The target is a PemK-like plasmid maintenance toxin from Pseudomonadota.

Target sequence: MLPTEPKVGWVFRYSYLWHWQHLEGREEGDKDRPALVLAIVETTEDGTPAVRVLPVTHTPPSDPGDAIEIPPATKRRLGLDDERSWIVLTESNRFVWPGPDVRPIDTETGYLGPLPPALFEEIKRRFVELARGQRHRATARSE

Starting nanobody, numbered sequentially along the chain: QVQLQESGGGLVQPGGSLRLSCAASGTDVELSSMGWYRQAPGKERELVASIFLLGGTKYAESVEGRFTISRDNVKNTLYLQMNSLKPEDTAMYYCRDINSGSWGQGTQVTVSS

In silico complex, binder last:
Amino acid sequence: MLPTEPKVGWVFRYSYLWHWQHLEGREEGDKDRPALVLAIVETTEDGTPAVRVLPVTHTPPSDPGDAIEIPPATKRRLGLDDERSWIVLTESNRFVWPGPDVRPIDTETGYLGPLPPALFEEIKRRFVELARGQRHRATARSE
Amino acid sequence: QVQLQESGGGLVQPGGSLRLSCAASGTDVELSSMGWYRQAPGKERELVASIFLLGGTKYAESVEGRFTISRDNVKNTLYLQMNSLKPEDTAMYYCRDINSGSWGQGTQVTVSS
């Protein structure tokens, strides 16, 4: 099932396009991965929302400030694997919801679930700090 | 639970100015995408202005250059400064926390001679 509306603070499956892939001229990511709906960042003339999403990775950050680790209990509740995971703060994808890269999953909502509110608030604060320090890259997705 | 309360609407003559306020609780206006919308009788609700998580703004073409969206993070309040008002700006104006989808109750703006 595909999620019909963006749910800010919720995790879904998505074919994320890394910034380095974008710089190579690629328009599609290599695989599906969990991603977080960080914010609705635009509404088109007809009311269709555009979102900013952050990727989840198993790669630890080189700089601790570049990502935030998802706690094991949250990973279990979301149905993620047992490997350590981080929400990357240094880049994002932006697109009109839902777009062609959102992937269906077998849940009632089409989402894996929400982050705990306190964790999501911390992600937002750290994201804003990092972006104001010009350590963030946004990639616009077509369609 | 997000709560939004608009104020500052009223009756004004063409060319006049008003400043709308939206006091927020249950959300942090600095850490959210916020917007002002309006609805004239018999029309659909439309976006007037928005301010994003990182402070960028967007305006409807019909109000650009006349309206300014801003926020006061200490008072947790969103503002809409409306200058050079026209009869076509007559509408109920609504504050929205775009990220949560929550709406205020609205404040009426009437521009009439």

All structures and binding effects described here are inferred by computation rather than observed.

## Glycine at 33

What does S33G do in the binder's CDR1? The variant ranks worse than the starting design, which remains the template, the best design so far. S33 hydrogen-bonds to the backbone of target I40, whereas with glycine no binding arrangement is reliably predicted. The serine probably helps anchor the binder to this target strand.

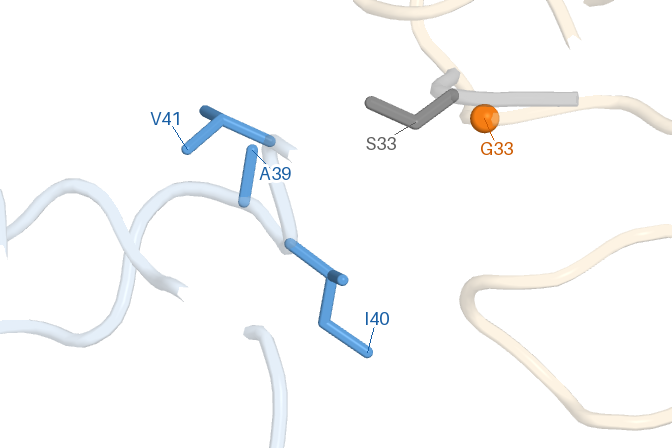
S33G beside target A39, I40 and V41, with the old side chain gray, the new one orange and target residues blue. These views use one predicted model apiece and draw its polar contacts as dashes; the text counts only contacts that most of the models share.

## Threonine at 53

How does L53T fare in CDR2? It scores below the template and is dropped. Leucine rests against target L38, F127 and V128, a hydrophobic patch spanning strand and helix. With the shorter, more polar threonine, the binder's placement becomes uncertain, suggesting that this patch needs fuller nonpolar coverage.

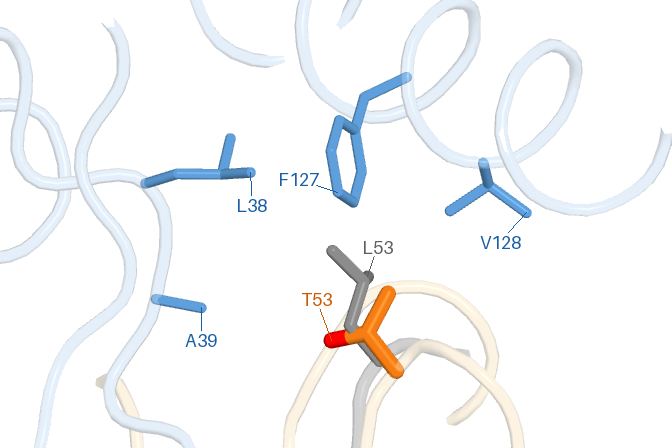
L53T with target L38, A39, F127 and V128.

## Threonine at 28

What follows from D28T in CDR1? The variant ranks better and becomes the template. Aspartate has no consistent partner, while threonine hydrogen-bonds to target E121. A neutral hydroxyl plausibly suits that acidic neighbor better than another negative charge. The gain comes even though the binder's framework R71 now lies near the similarly charged target R132.

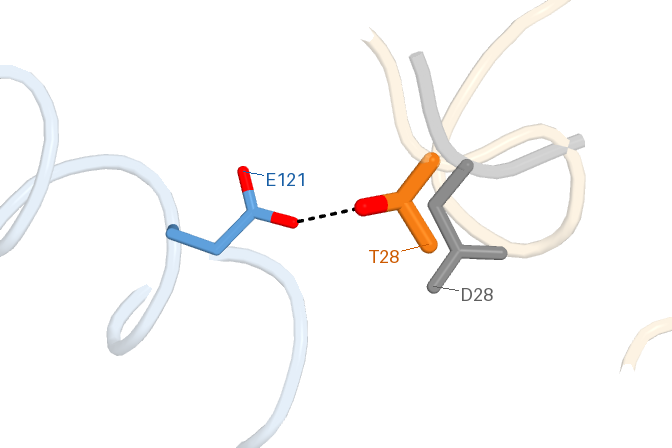
D28T with target E121.

## Tyrosine at 52

What happens when F52Y adds a hydroxyl in CDR2? The result is a better predicted binder, and the change is carried forward. Both rings lie against V41 and E42 on the target strand. No new hydrogen bond appears, so the contacts leave the improvement unexplained.

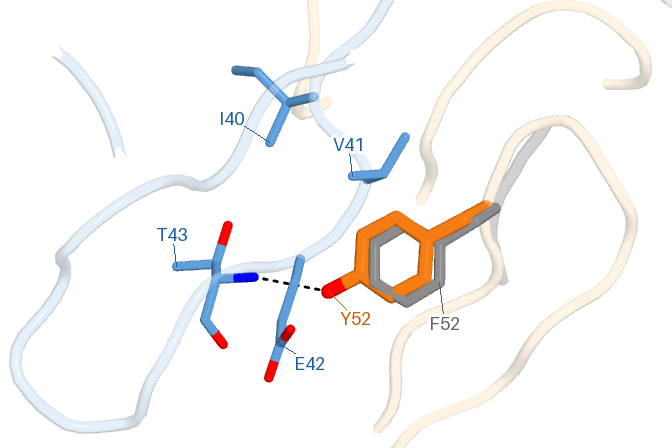
F52Y with target I40, V41, E42 and T43.

## Aspartate at 99

How does N99D in CDR3 compare? It scores above the template and joins D28T and F52Y. Like asparagine, aspartate touches target V8 and hydrogen-bonds to the backbone of I40. Elsewhere, binder L31 gains a backbone hydrogen bond to target K124, while binder E30 loses its salt bridge to target R132. The benefit may come from this resettling of CDR1.

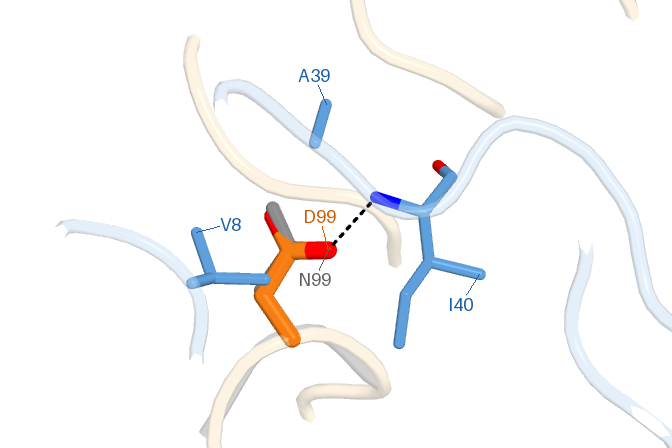
N99D with target V8, A39 and I40.

## Tyrosine at 32

What is the effect of S32Y in CDR1? It is computed to be strongly unfavorable, so serine stays. Serine only grazes target K124, while tyrosine meets F120 and hydrogen-bonds to E121. Binder L53 also reaches K124, and binder D99 forms a salt bridge with it. These added contacts do not explain the loss, though fitting in the ring may strain the interface.

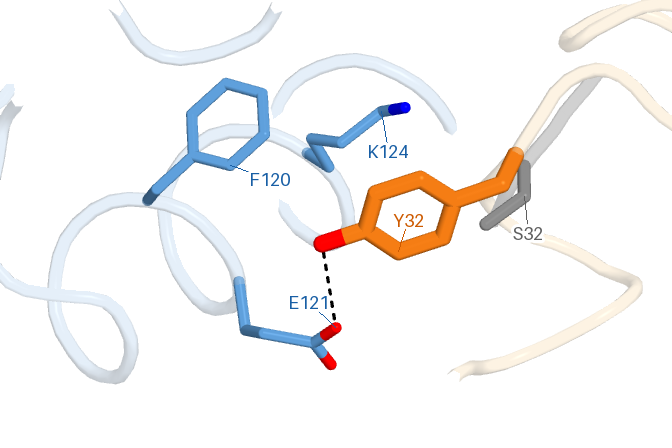
S32Y with target F120, E121 and K124.

## Valine at 31

Where does L31V, also in CDR1, leave the design? It ranks far worse, and the template stands. Leucine lies along target E121, K124 and R125, with its backbone hydrogen-bonded to K124. Valine touches only K124 and V128 and loses that bond, although the salt bridge from binder E30 to target R132 returns. Leucine's shape probably better matches the nonpolar stems of these charged helix residues.

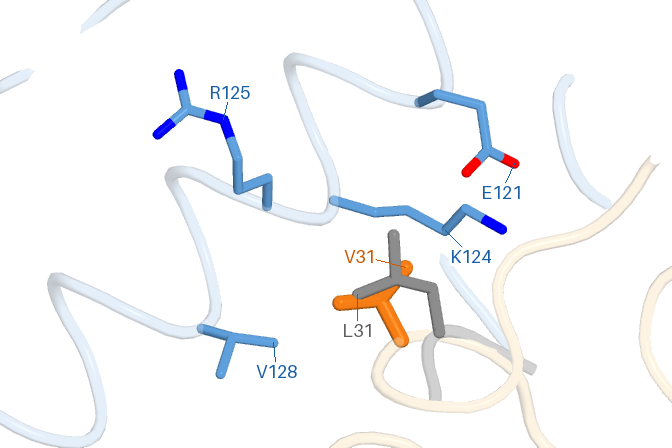
L31V with target E121, K124, R125 and V128.

## Histidine at 52

What does Y52H do in CDR2? It yields a much poorer predicted binder and is set aside. Tyrosine covers target V41 and E42, but histidine merely brushes R132 as the binder adopts a different orientation. The smaller, more polar ring may be unable to hold the original arrangement.

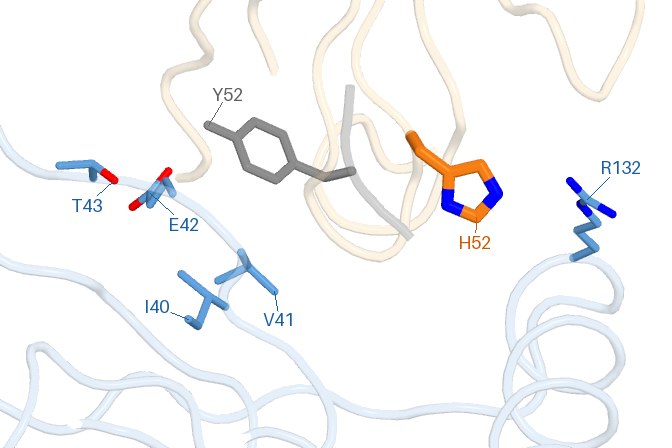
Y52H with target I40, V41, E42, T43 and R132.

## Threonine at 100

How does S100T fare in CDR3? It ranks about level with the template, which is retained. Neither residue makes lasting contact with the target, so the extra methyl group presumably has little to act on.

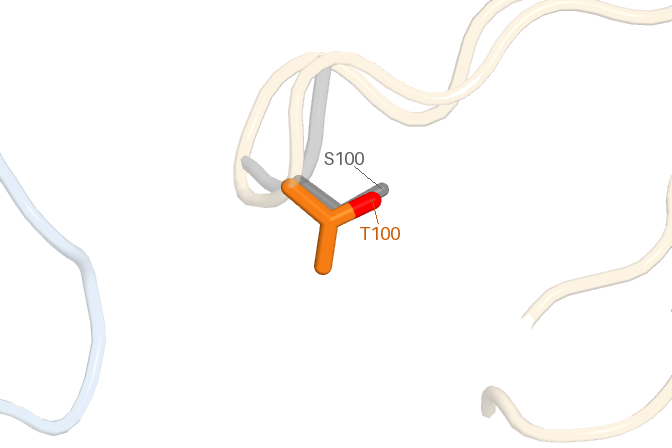
S100T, with no target residue close enough to be drawn.

## Valine at 30

What comes of E30V in CDR1? The variant scores about the same and is not adopted. In this template glutamate makes only glancing contact with target R132, and valine has no regular partner. The charge appears to contribute little here.

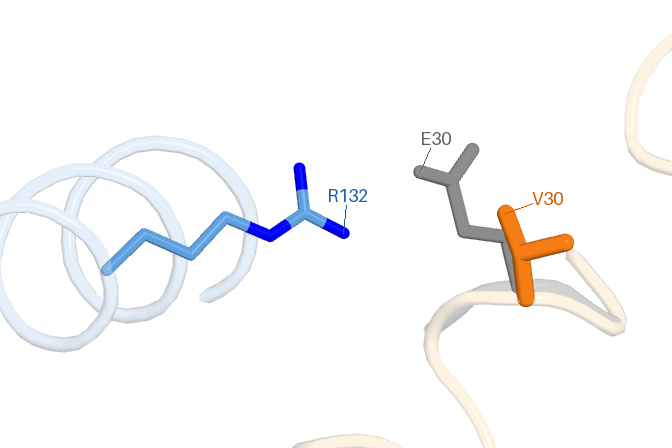
E30V with target R132.

## Serine at 99

What does D99S mean for CDR3? The variant ranks worse, so aspartate remains. Serine keeps the contact with target V8 but loses the hydrogen bond to the I40 backbone. Asparagine and aspartate both make that bond, suggesting that serine is too short to reach.

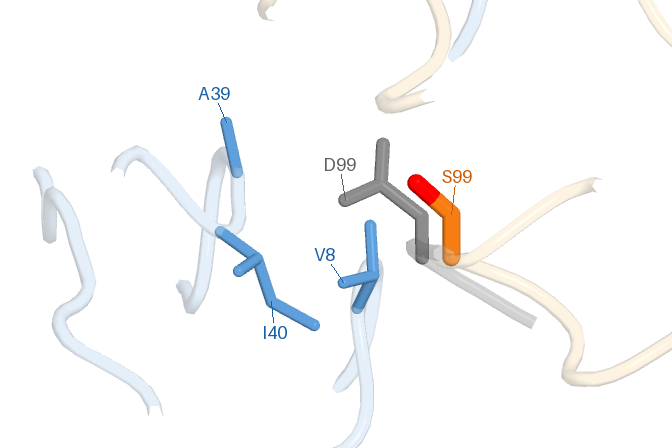
D99S with target V8, A39 and I40.

## Leucine at 52

How does Y52L compare in CDR2? It scores below the template, and tyrosine is kept. Leucine still meets target V41 but gives up E42, while binder E30 regains its salt bridge to target R132. Together with the other variants here, this suggests that a six-membered aromatic ring spans the strand best.

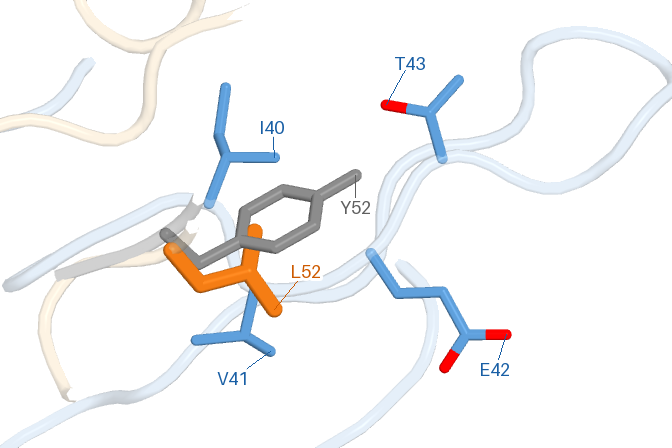
Y52L with target I40, V41, E42 and T43.

## Glutamate at 53

What happens when L53E puts a charge in CDR2? The change is computed to be unfavorable and is discarded. Leucine contacts target L38, A39, F127 and V128; glutamate keeps only A39 and forms a salt bridge with target R52. Binder E30 pairs with target R132 again, and binder L31 gains target V128 but loses its backbone bond to K124. The salt bridges apparently cannot replace the hydrophobic contact.

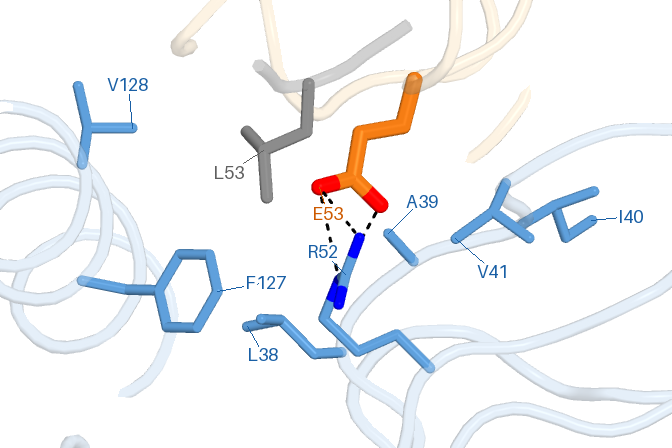
L53E with target L38, A39, I40, V41, R52, F127 and V128.

## Valine at 98

What results from I98V in CDR3? It gives a poorer predicted binder, so isoleucine stays. Both side chains sit against target I40, and the contacts alone do not explain the difference. Valine, one carbon smaller, may fit less snugly.

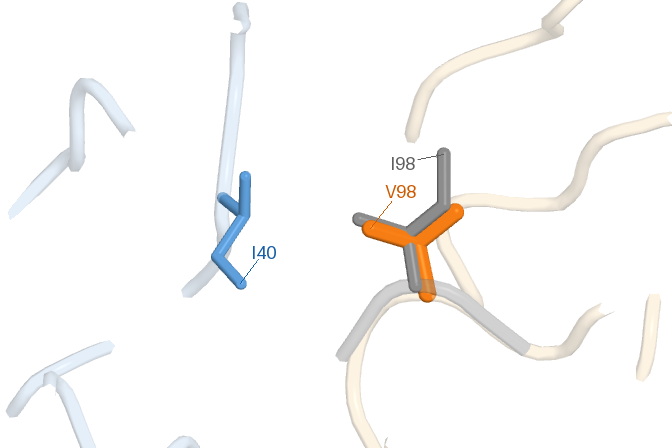
I98V with target I40.

## Tyrosine at 53

How does L53Y fare in CDR2? It scores far below the template and is not kept. Tyrosine retains leucine's partners, target L38, A39, F127 and V128, and adds contact with K124 and a hydrogen bond to its backbone. The binder's E30 also pairs with target R132, and its R71 moves away from that arginine. These seemingly helpful shifts do not account for the drop; the ring may be too bulky for the patch.

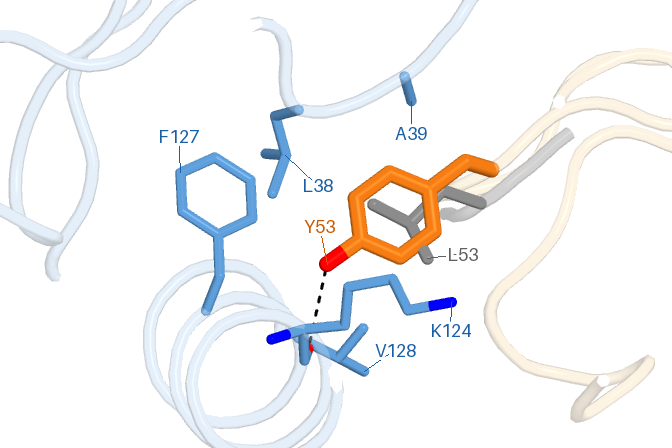
L53Y with target L38, A39, K124, F127 and V128.

## Tyrosine at 31

What does L31Y do in CDR1? The variant ranks worse, leaving leucine in place. Tyrosine keeps target K124 and R125 and adds V128, and binder E30 recovers its salt bridge to target R132. Like valine, however, it loses the E121 contact and the backbone bond to K124. Both a smaller and a larger residue thus seem to disturb the loop's fit against the helix.

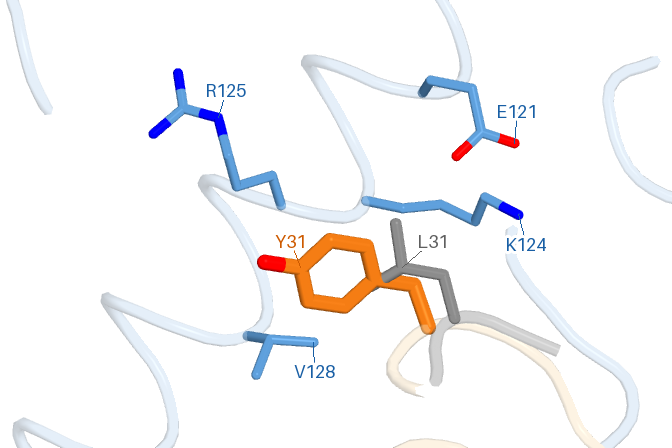
L31Y with target E121, K124, R125 and V128.

## Valine at 54

What is the effect of L54V in CDR2? It is a poorer predicted binder, so the template is unchanged. Leucine reaches target F127, V128 and A131, whereas valine touches only A131. Binder R71 no longer sits near target R132, but any relief from repulsion is probably outweighed by the lost hydrophobic contact.

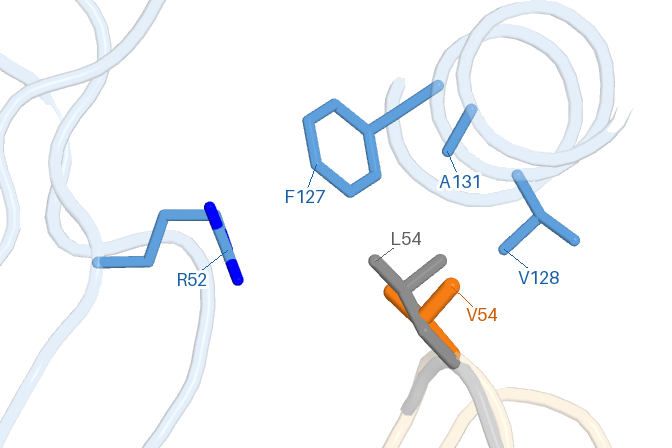
L54V with target R52, F127, V128 and A131.

## What the predictions favor

The best design overall combines D28T, F52Y and N99D. It ranks far better than the start, and its interface is predicted with moderate confidence.

Final sequence: QVQLQESGGGLVQPGGSLRLSCAASGTTVELSSMGWYRQAPGKERELVASIYLLGGTKYAESVEGRFTISRDNVKNTLYLQMNSLKPEDTAMYYCRDIDSGSWGQGTQVTVSS

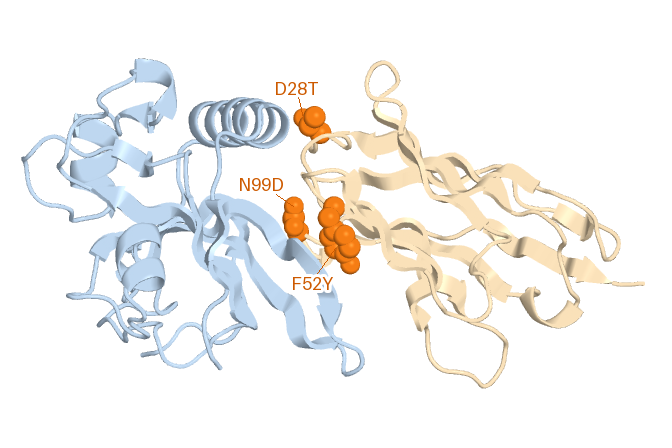
The final complex, with the target pale blue, the binder pale orange and side chains that differ from the start as orange spheres.

Against the target's helix and adjoining hydrophobic patch, the predictions favor leucine at binder positions 31, 53 and 54. L31 follows target E121, K124 and R125, while L53 and L54 together cover L38, A39, F127, V128 and A131. Binder T28 supplies a neutral hydrogen-bond partner for target E121.

Along the target strand, they favor binder S33 and D99 for hydrogen bonds to the I40 backbone, binder I98 against I40 itself, and binder Y52 across V41 and E42. Binder K58 hydrogen-bonds to the backbone of target T43, though no variant tests it. Binder positions 30 and 100 tolerate the changes tried.

The predictions argue against shortening these anchoring side chains, replacing the binder's Y52 with histidine or leucine, putting a charge at 53, or introducing tyrosine at 31, 32 or 53. Extra hydrogen bonds and salt bridges, including the one to target R132, are not computed to make up for an apparently poorer fit.